# Nanobody mutations against adenosylcobinamide kinase

The target is adenosylcobinamide kinase from Bacillaceae.

Target sequence: MQLVIGGAFSGKRNVVKNRHPGKLAWISAYDGRAVTEWKSCWDENATLVLEGWEKWLEDAIIQENDDEAVRKTLRNHFHYLMKEEQMRGEEVVLVMLEMGRGIVPMDSHYRRVRDLSGWVAQDAASLAREVHYVWHGVSERMK

Starting nanobody, numbered sequentially: QVQLQESGGGLVQAGGSLRLSCAASGNTSSLWLMGWYRQAPGKEREFVAAIDKYGDTNYADSVKGRFTISRDNAKNTVYLQMNSLKPEDTAVYYCASSEGAYWGQGTQVTVSS

Co-folded model of the target and the binder:
């Protein structure tokens, strides 16, 4: 499992495409897709790409007030994806936005999304085989 | 599917200001991340500014302190306030969403010396 992380419009899509030249099954939260759609949309011999975890996290916090429960739910998703990656012999790529890089008045809801996003990214980075940080269209391997 | 329409481009003297607008319609999930790119003649398209749903912003170093991105979520519109314009800012400016999955047609900005 690989993690590609960086700021908004840092070039994460191009980094994924360049590093994974084979067939891609691209599932994006920005298209209104649910994270669970990979179960029916992961084509044979394709690298699975899951983009927009910050939006899927936002969806989860609407339905759960306990931040640790939200974090555990997403961590369990990562473990399940790792098992499916091994069973299929294909790769999973997680694409995440690095939040909190701007100057914004901090309300409690934004703070909750930002903090959980950071913790979920740390969990993904700990489980991933490779972590790529993307900045200005350039990537650097962090792990 | 989302449609993006830029406006507010034009000719301006160096040191002047312009405000670009990007009106978006369609799938609101695609509006979580909005941004501006620009492309000068003979150059590659380059990042200018981005804003997320919560107003968190990111800027290219070449425009920091001069350009301000903002958004009005009720109108599904993103703005780029461009101050202290230089001839080097001359380009076609593109609105983008969803990490560059969707683009507008672009608006020309020309800065004369």
């Amino acid at each position: 499992m690989q993690l590609v992380i960086g700021g908004a419009f840092s070039g994460k899509r191009n980094v994924v495409k360049n590093r994974h030249p084979g067939k891609l099954a691209w599932i994006s939260a920005y298209d209104g897709r649910a994270v669970t759609e990979w179960k029916s949309c992961w084509d044979e011999n394709a690298t699975l790409v899951l983009e927009g975890w910050e939006k899927w996290l936002e969806d989860a916090i609407i339905q759960e007030n306990d931040d640790e429960a939200v974090r555990k739910t997403l961590r369990n998703h990562f473990h399940y994806l790792m098992k499916e990656e091994q069973m299929r012999g294909e790769e999973v790529v997680l694409v995440m936005l690095e939040m909190g890089r701007g100057i914004v008045p901090m309300d409690s809801h934004y703070r909750r999304v930002r903090d959980l996003s950071g913790w979920v990214a740390q969990d993904a980075a700990s489980l991933a085989r490779e972590v790529h940080y993307v900045w200005h269209g350039v990537s650097e391997r962090m792990k | 599917q989302v449609q993006l329409q830029e406006s507010g481009g034009g000719l301006v003297q160096a040191g002047g200001s312009l405000r670009l607008s990007c009106a978006a319609s369609g799938n609101t999930s695609s509006l979580w991340l909005m941004g501006w790119y620009r492309q000068a003649p003979g150059k590659e398209r380059e990042f200018v500014a981005a804003i997320d749903k919560y107003g968190d912003t990111n800027y290219a170093d070449s425009v920091k302190g001069r350009f301000t991105i903002s958004r009005d979520n009720a109108k599904n519109t993103v703005y780029l306030q461009m101050n202290s314009l230089k001839p080097e800012d001359t380009a076609v400016y593109y609105c983008a969403s969803s990490e560059g999955a969707y683009w507008g047609q672009g608006t020309q900005v020309t800065v004369s010396s």

All structures and outcomes here are computed predictions about the interface, not measurements.

## Threonine 57 to glutamine

Is the threonine 57 to glutamine mutant predicted to bind more tightly or loosely than the parent sequence, the best design so far?

Result: Neither; predicted affinity is about the same. Thr57 in CDR2 has no stable target contact, and glutamine only grazes the target's Ile103. The binder's Trp32, Leu33 and Tyr54 lose some packing at little apparent cost. The parent sequence stays.

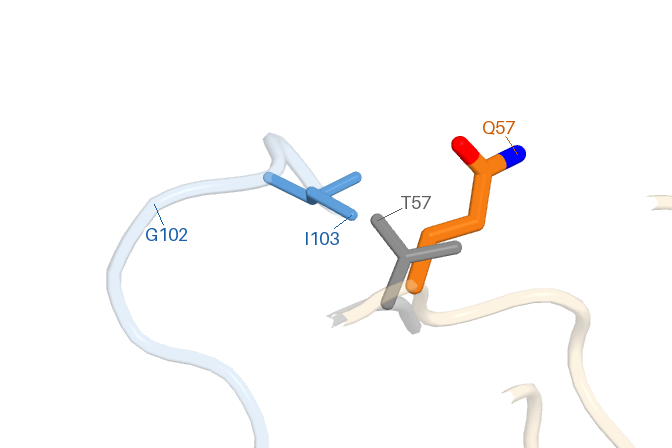
Threonine 57 to glutamine near the target's Gly102 and Ile103, with the old side chain gray, the new one orange and target residues blue. Dashes in these pictures mark polar contacts in a single prediction; only those that persist from model to model count as bonds in the text.

## Serine 30 to tryptophan

Is the serine 30 to tryptophan mutant predicted to bind more strongly?

Result: No, it appears to bind far more weakly and is dropped. Ser30 in CDR1 hydrogen-bonds to the backbone of the target's Tyr30. The mutant has no reliable modelled pose, but such a close backbone approach plausibly leaves no room for tryptophan.

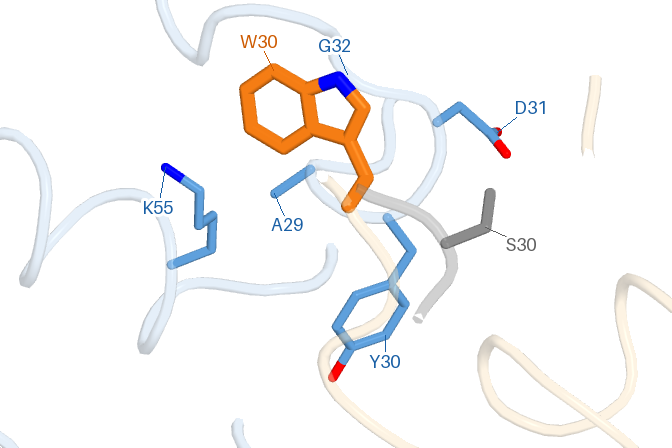
Serine 30 to tryptophan beside the target's Ala29, Tyr30 and Asp31.

## Serine 29 to aspartate, serine 30 to isoleucine, alanine 50 to methionine

Would you expect serine 29 to aspartate, serine 30 to isoleucine and alanine 50 to methionine to loosen the binder's hold?

Result: Yes, the predicted hold loosens greatly, so none is kept. In the parent sequence, both serines meet the target's Tyr30, and Ala50 in CDR2 rests against its Ala8 and Phe9. Larger side chains may crowd these sites, but the mutant cannot be placed confidently and no single mutation can be blamed.

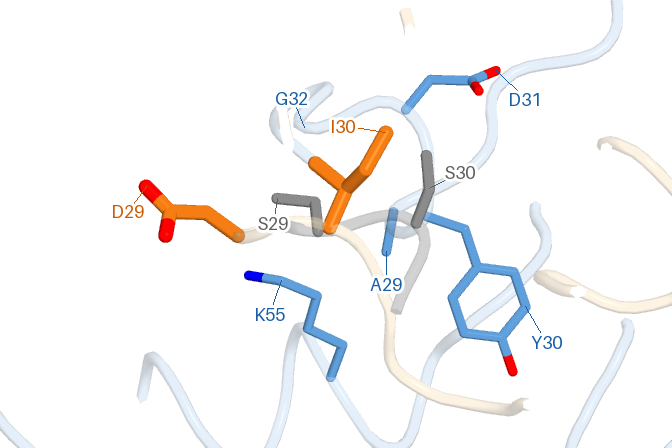
Serine 29 to aspartate and serine 30 to isoleucine, overlaid on the earlier pose near the target's Tyr30 and Asp31.

## Glutamate 99 to asparagine

True or false: glutamate 99 to asparagine is predicted to cost binding.

Result: True, much of the predicted binding is lost, and the parent sequence stays. Glu99 in CDR3 forms a salt bridge with the target's Lys12, hydrogen-bonds to its Phe9 backbone and lies against its Arg13 and Tyr30. The mutant's pose is uncertain, but neutral asparagine cannot form a salt bridge, a likely reason for the loss.

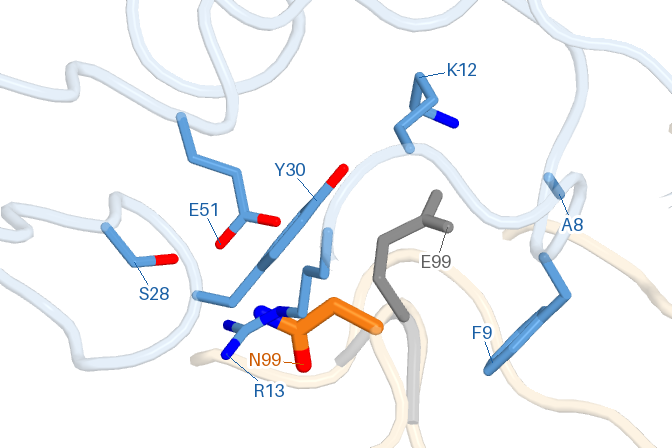
Glutamate 99 to asparagine, overlaid on the earlier pose near the target's Phe9, Lys12 and Arg13.

## Serine 29 to arginine, glycine 35 to aspartate, alanine 101 to proline

Do serine 29 to arginine, glycine 35 to aspartate and alanine 101 to proline make a tighter or looser predicted binder?

Result: Much looser in the prediction, and all are discarded. Originally Ser29 touches the target's Tyr30, while Gly35 in CDR1 and Ala101 in CDR3 skim its Phe9 and Arg13, respectively. Aspartate could bury a charge and proline could distort the loop, but no trustworthy pose emerges and the effects cannot be separated.

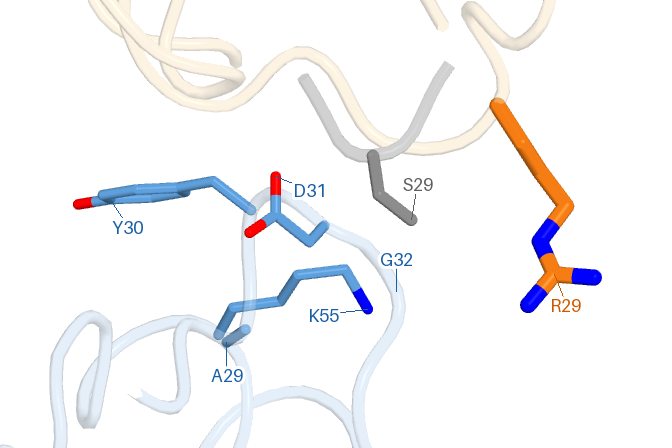
Serine 29 to arginine, overlaid on the earlier pose near the target's Tyr30 and Asp31.

## Aspartate 56 to alanine

Is the aspartate 56 to alanine mutant predicted to bind more strongly?

Result: Yes, it appears to, and it becomes the parent sequence. Asp56 in CDR2 hydrogen-bonds to the target's Tyr110 and the backbone of its Gly100, Arg101 and Gly102. Alanine instead nestles against the target's Val104 and Tyr110, and the binder's Thr57 gains a backbone hydrogen bond with the target's Ile103. Some packing is lost elsewhere. Aspartate's bonds may not have repaid the cost of stripping water from its charge.

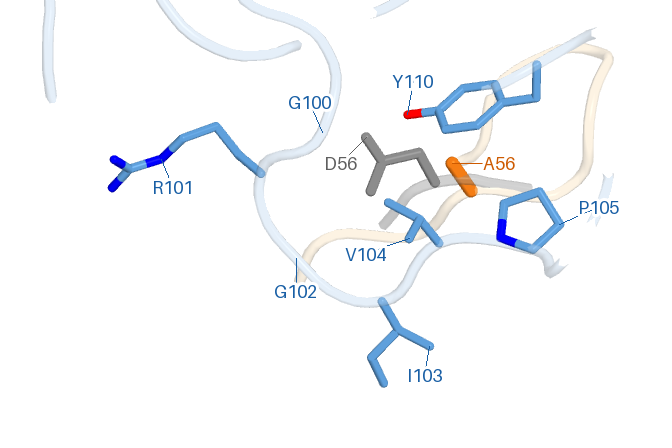
Aspartate 56 to alanine beside the target's Gly100 to Pro105 loop and Tyr110.

## Tyrosine 54 to serine

Would you expect tyrosine 54 to serine to loosen the hold?

Result: Yes, the modelled hold is far looser, and tyrosine stays. Tyr54 in CDR2 lies against the target's Glu58, His109 and Tyr110, hydrogen-bonding to the first two. Serine reaches only Pro105 and Tyr110 there, and CDR1 loses backbone bonds to the target's Tyr30 and Asp31. The large ring probably helps seat the whole binder.

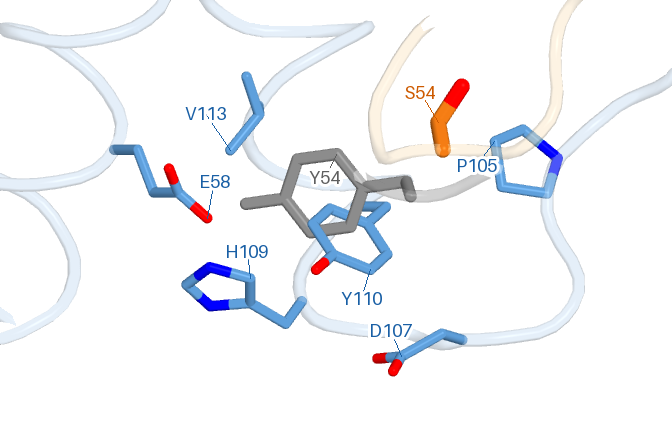
Tyrosine 54 to serine near the target's Glu58, Pro105, His109 and Tyr110.

## Lysine 53 to leucine

True or false: lysine 53 to leucine is predicted to cost binding.

Result: True, predicted binding falls sharply, so lysine stays. Lys53 in CDR2 leans on the target's Glu58 and forms a salt bridge with it. Leucine finds no lasting contact. With the other contacts unchanged, the lost charge pair is the likely cause.

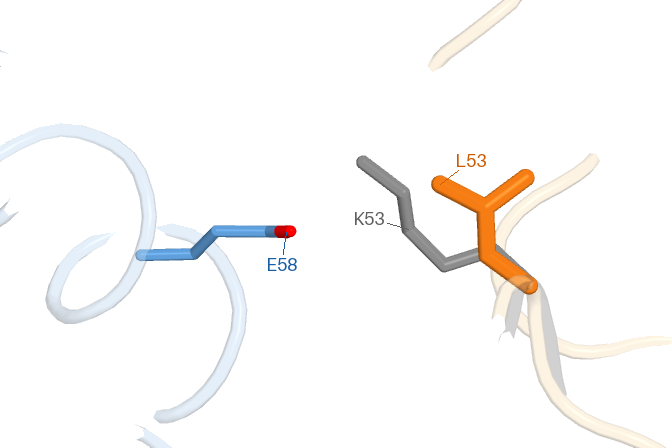
Lysine 53 to leucine opposite the target's Glu58.

## Alanine 56 to tyrosine, serine 97 to valine, glutamate 99 to leucine

Do alanine 56 to tyrosine, serine 97 to valine and glutamate 99 to leucine make a tighter or looser predicted binder?

Result: Far looser by prediction, and none is retained. Leucine cannot replace Glu99's salt bridge to the target's Lys12, and tyrosine may overfill Ala56's place by the target's Val104 and Tyr110. Ser97 in CDR3 only brushes the target's Phe9. The mutant has no dependable pose, and each mutation's share is unknown.

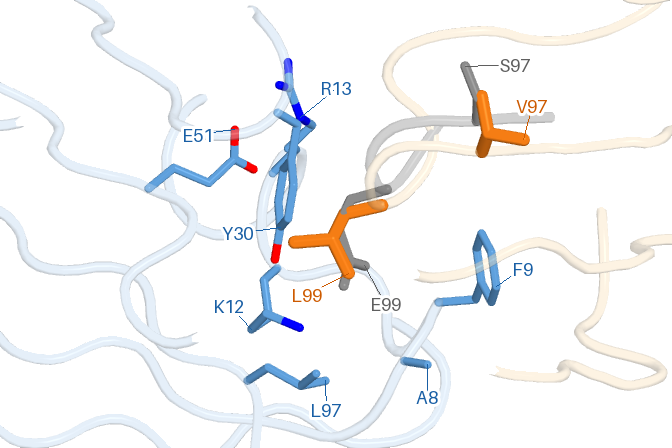
Glutamate 99 to leucine and serine 97 to valine near the target's Phe9, Lys12 and Tyr30.

## Aspartate 52 to serine, alanine 56 to valine, threonine 57 to glutamine

Are aspartate 52 to serine, alanine 56 to valine and threonine 57 to glutamine together predicted to strengthen binding?

Result: No, binding appears weaker, and the parent sequence stays. CDR2 position 52 trades a faint contact with the target's Tyr110 for one with its Leu97. Val56 keeps the target's Tyr110 but meets its Met99 instead of Val104, while Gln57 lacks the backbone bond to its Ile103. The binder's Asn27 and Tyr37 also lose hydrogen bonds. CDR2 may have shifted, though no one mutation is isolated as the cause.

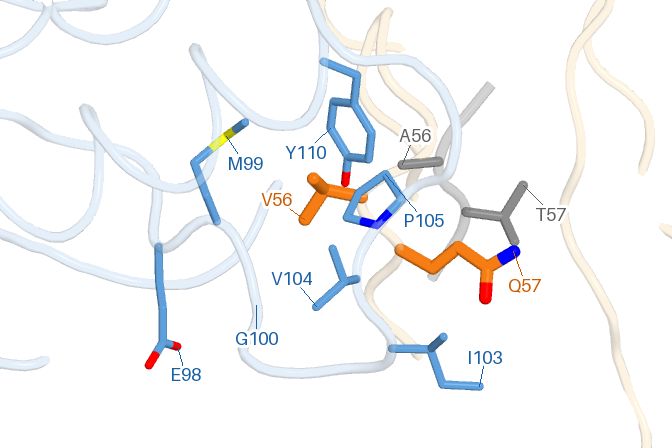
Alanine 56 to valine and threonine 57 to glutamine near the target's Met99, Ile103, Val104 and Tyr110.

## Glutamate 99 to aspartate

Would you expect glutamate 99 to aspartate to loosen the hold?

Result: No, the predicted hold tightens, and this becomes the parent sequence. Aspartate preserves the bonds to the target's Lys12 and Phe9 backbone, supporting a need for negative charge here. The binder's Leu33 also gains contact with the target's Leu97. However, Asp99 loses touch with the target's Arg13 and sits near its like-charged Glu51, so the contacts do not fully explain the gain.

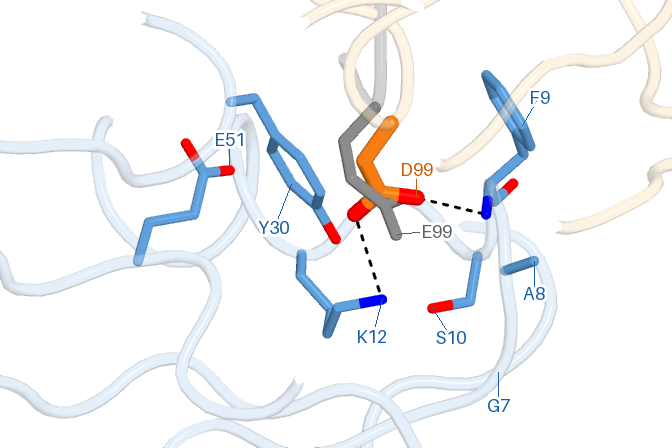
Glutamate 99 to aspartate near the target's Phe9, Lys12, Tyr30 and Glu51.

## Serine 97 to glutamate

True or false: serine 97 to glutamate is predicted to cost binding.

Result: True, the predicted loss is large, and serine stays. Both side chains only skim the target's Phe9, but CDR1 loses backbone bonds to the target's Tyr30 and Asp31. A longer, charged residue in this cramped-looking spot may disturb how the loops sit, though its own contacts do not show why.

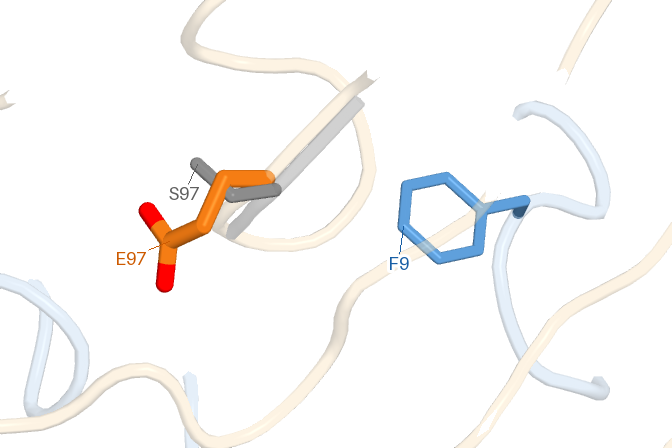
Serine 97 to glutamate beside the target's Phe9.

## Tyrosine 54 to phenylalanine, serine 98 to alanine, glycine 100 to alanine

Do tyrosine 54 to phenylalanine, serine 98 to alanine and glycine 100 to alanine make a tighter or looser predicted binder?

Result: Tighter in the prediction, and all three enter the parent sequence. Phe54 gives up tyrosine's hydrogen bonds but still touches the target's Glu58, His109 and Tyr110, adding its Met99 and Val113. In CDR3, Ala98 keeps serine's contact with the target's Tyr30. Ala100 settles against the target's Phe9, which glycine only grazed, while the binder's Ala96 loses that contact. Better nonpolar packing may explain the gain, but the credit cannot be divided.

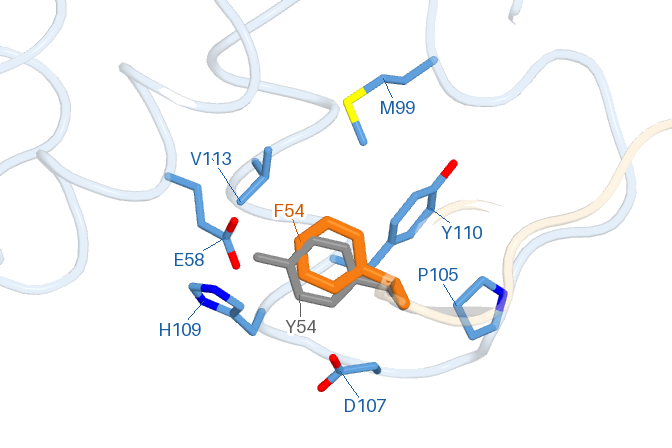
Tyrosine 54 to phenylalanine among the target's Glu58, Met99, His109, Tyr110 and Val113.

## Leucine 31 to arginine

Is the leucine 31 to arginine mutant predicted to bind more strongly?

Result: No, it appears comparable, and the parent sequence stays. Neither side chain at this CDR1 position engages the target consistently, which probably explains why such different chemistry is tolerated.

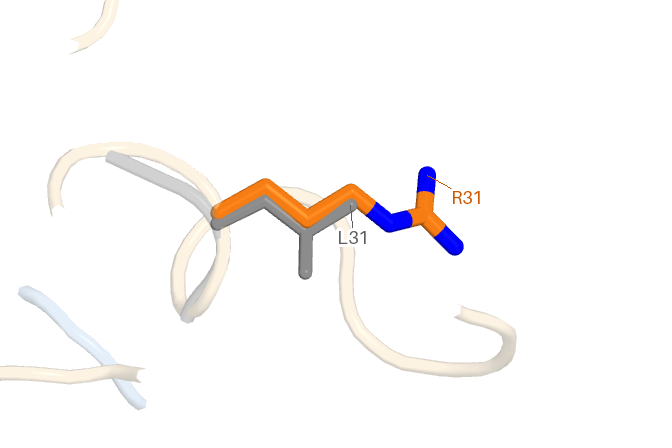
Leucine 31 to arginine, with no target residue close enough to draw.

## Aspartate 99 to leucine

Would you expect aspartate 99 to leucine to loosen the hold?

Result: Yes, the predicted hold loosens greatly, and aspartate stays. Leucine's side chain can form neither a salt bridge to the target's Lys12 nor a hydrogen bond to its Phe9 backbone. The pose is unreliable, but the outcome echoes asparagine's and again suggests that the charge matters.

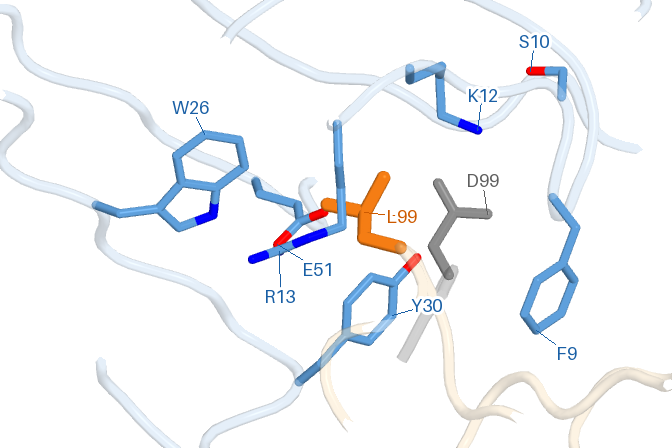
Aspartate 99 to leucine, overlaid on the earlier pose near the target's Phe9, Lys12 and Glu51.

## Alanine 98 to histidine

True or false: alanine 98 to histidine is predicted to cost binding.

Result: True, predicted binding drops, and alanine stays. Histidine keeps alanine's contact with the target's Tyr30, adds a hydrogen bond to that residue's backbone and reaches the target's Asp31. Yet the binder's Asn27, Ser29 and Ser30 lose contacts with those same residues, suggesting that the ring displaces CDR1.

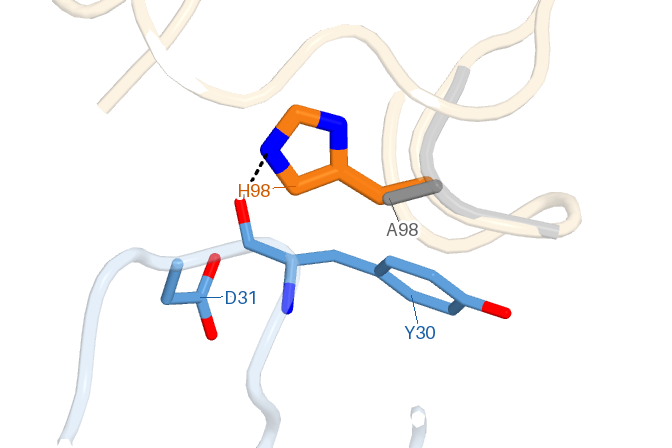
Alanine 98 to histidine beside the target's Tyr30 and Asp31.

## The final design

The best design carries tyrosine 54 to phenylalanine, aspartate 56 to alanine, serine 98 to alanine, glutamate 99 to aspartate and glycine 100 to alanine. It is predicted to bind far better than the start, with a confidently modelled interface.

Final sequence: QVQLQESGGGLVQAGGSLRLSCAASGNTSSLWLMGWYRQAPGKEREFVAAIDKFGATNYADSVKGRFTISRDNAKNTVYLQMNSLKPEDTAVYYCASADAAYWGQGTQVTVSS

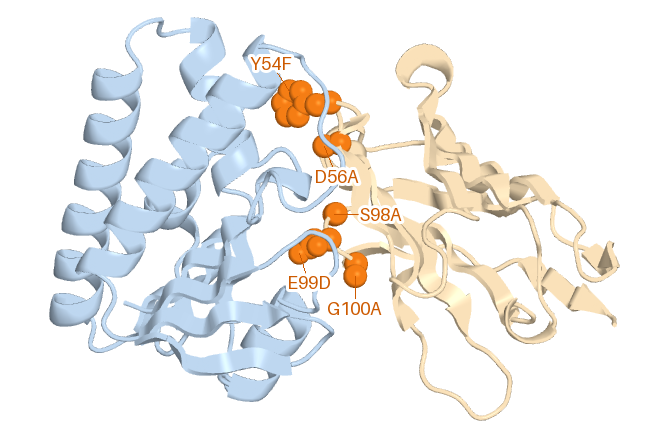
The final complex, with the target pale blue, the binder pale orange and the changed side chains as orange spheres.

## What this target wants from a binder

The predictions favor two charge pairs: an acid at binder position 99, preferably aspartate, for the target's Lys12, and lysine at 53 for its Glu58. They favor an aromatic ring at 54 against the target's His109 and Tyr110, and alanine at 56 beside its Val104.

In the final model, the binder's Leu33, Tyr37, Phe47, Ala50 and Ala100 surround the target's Phe9, while Trp32 spans its Tyr30, Leu97 and Met99. These contacts are largely nonpolar, and most go untested individually.

Small side chains are favored at binder positions 30, 97 and 98, probably letting CDR1 reach the backbone of the target's Tyr30 and Asp31. The predictions argue against bulk at those positions, removing either salt bridge, or shrinking the ring at 54 to serine.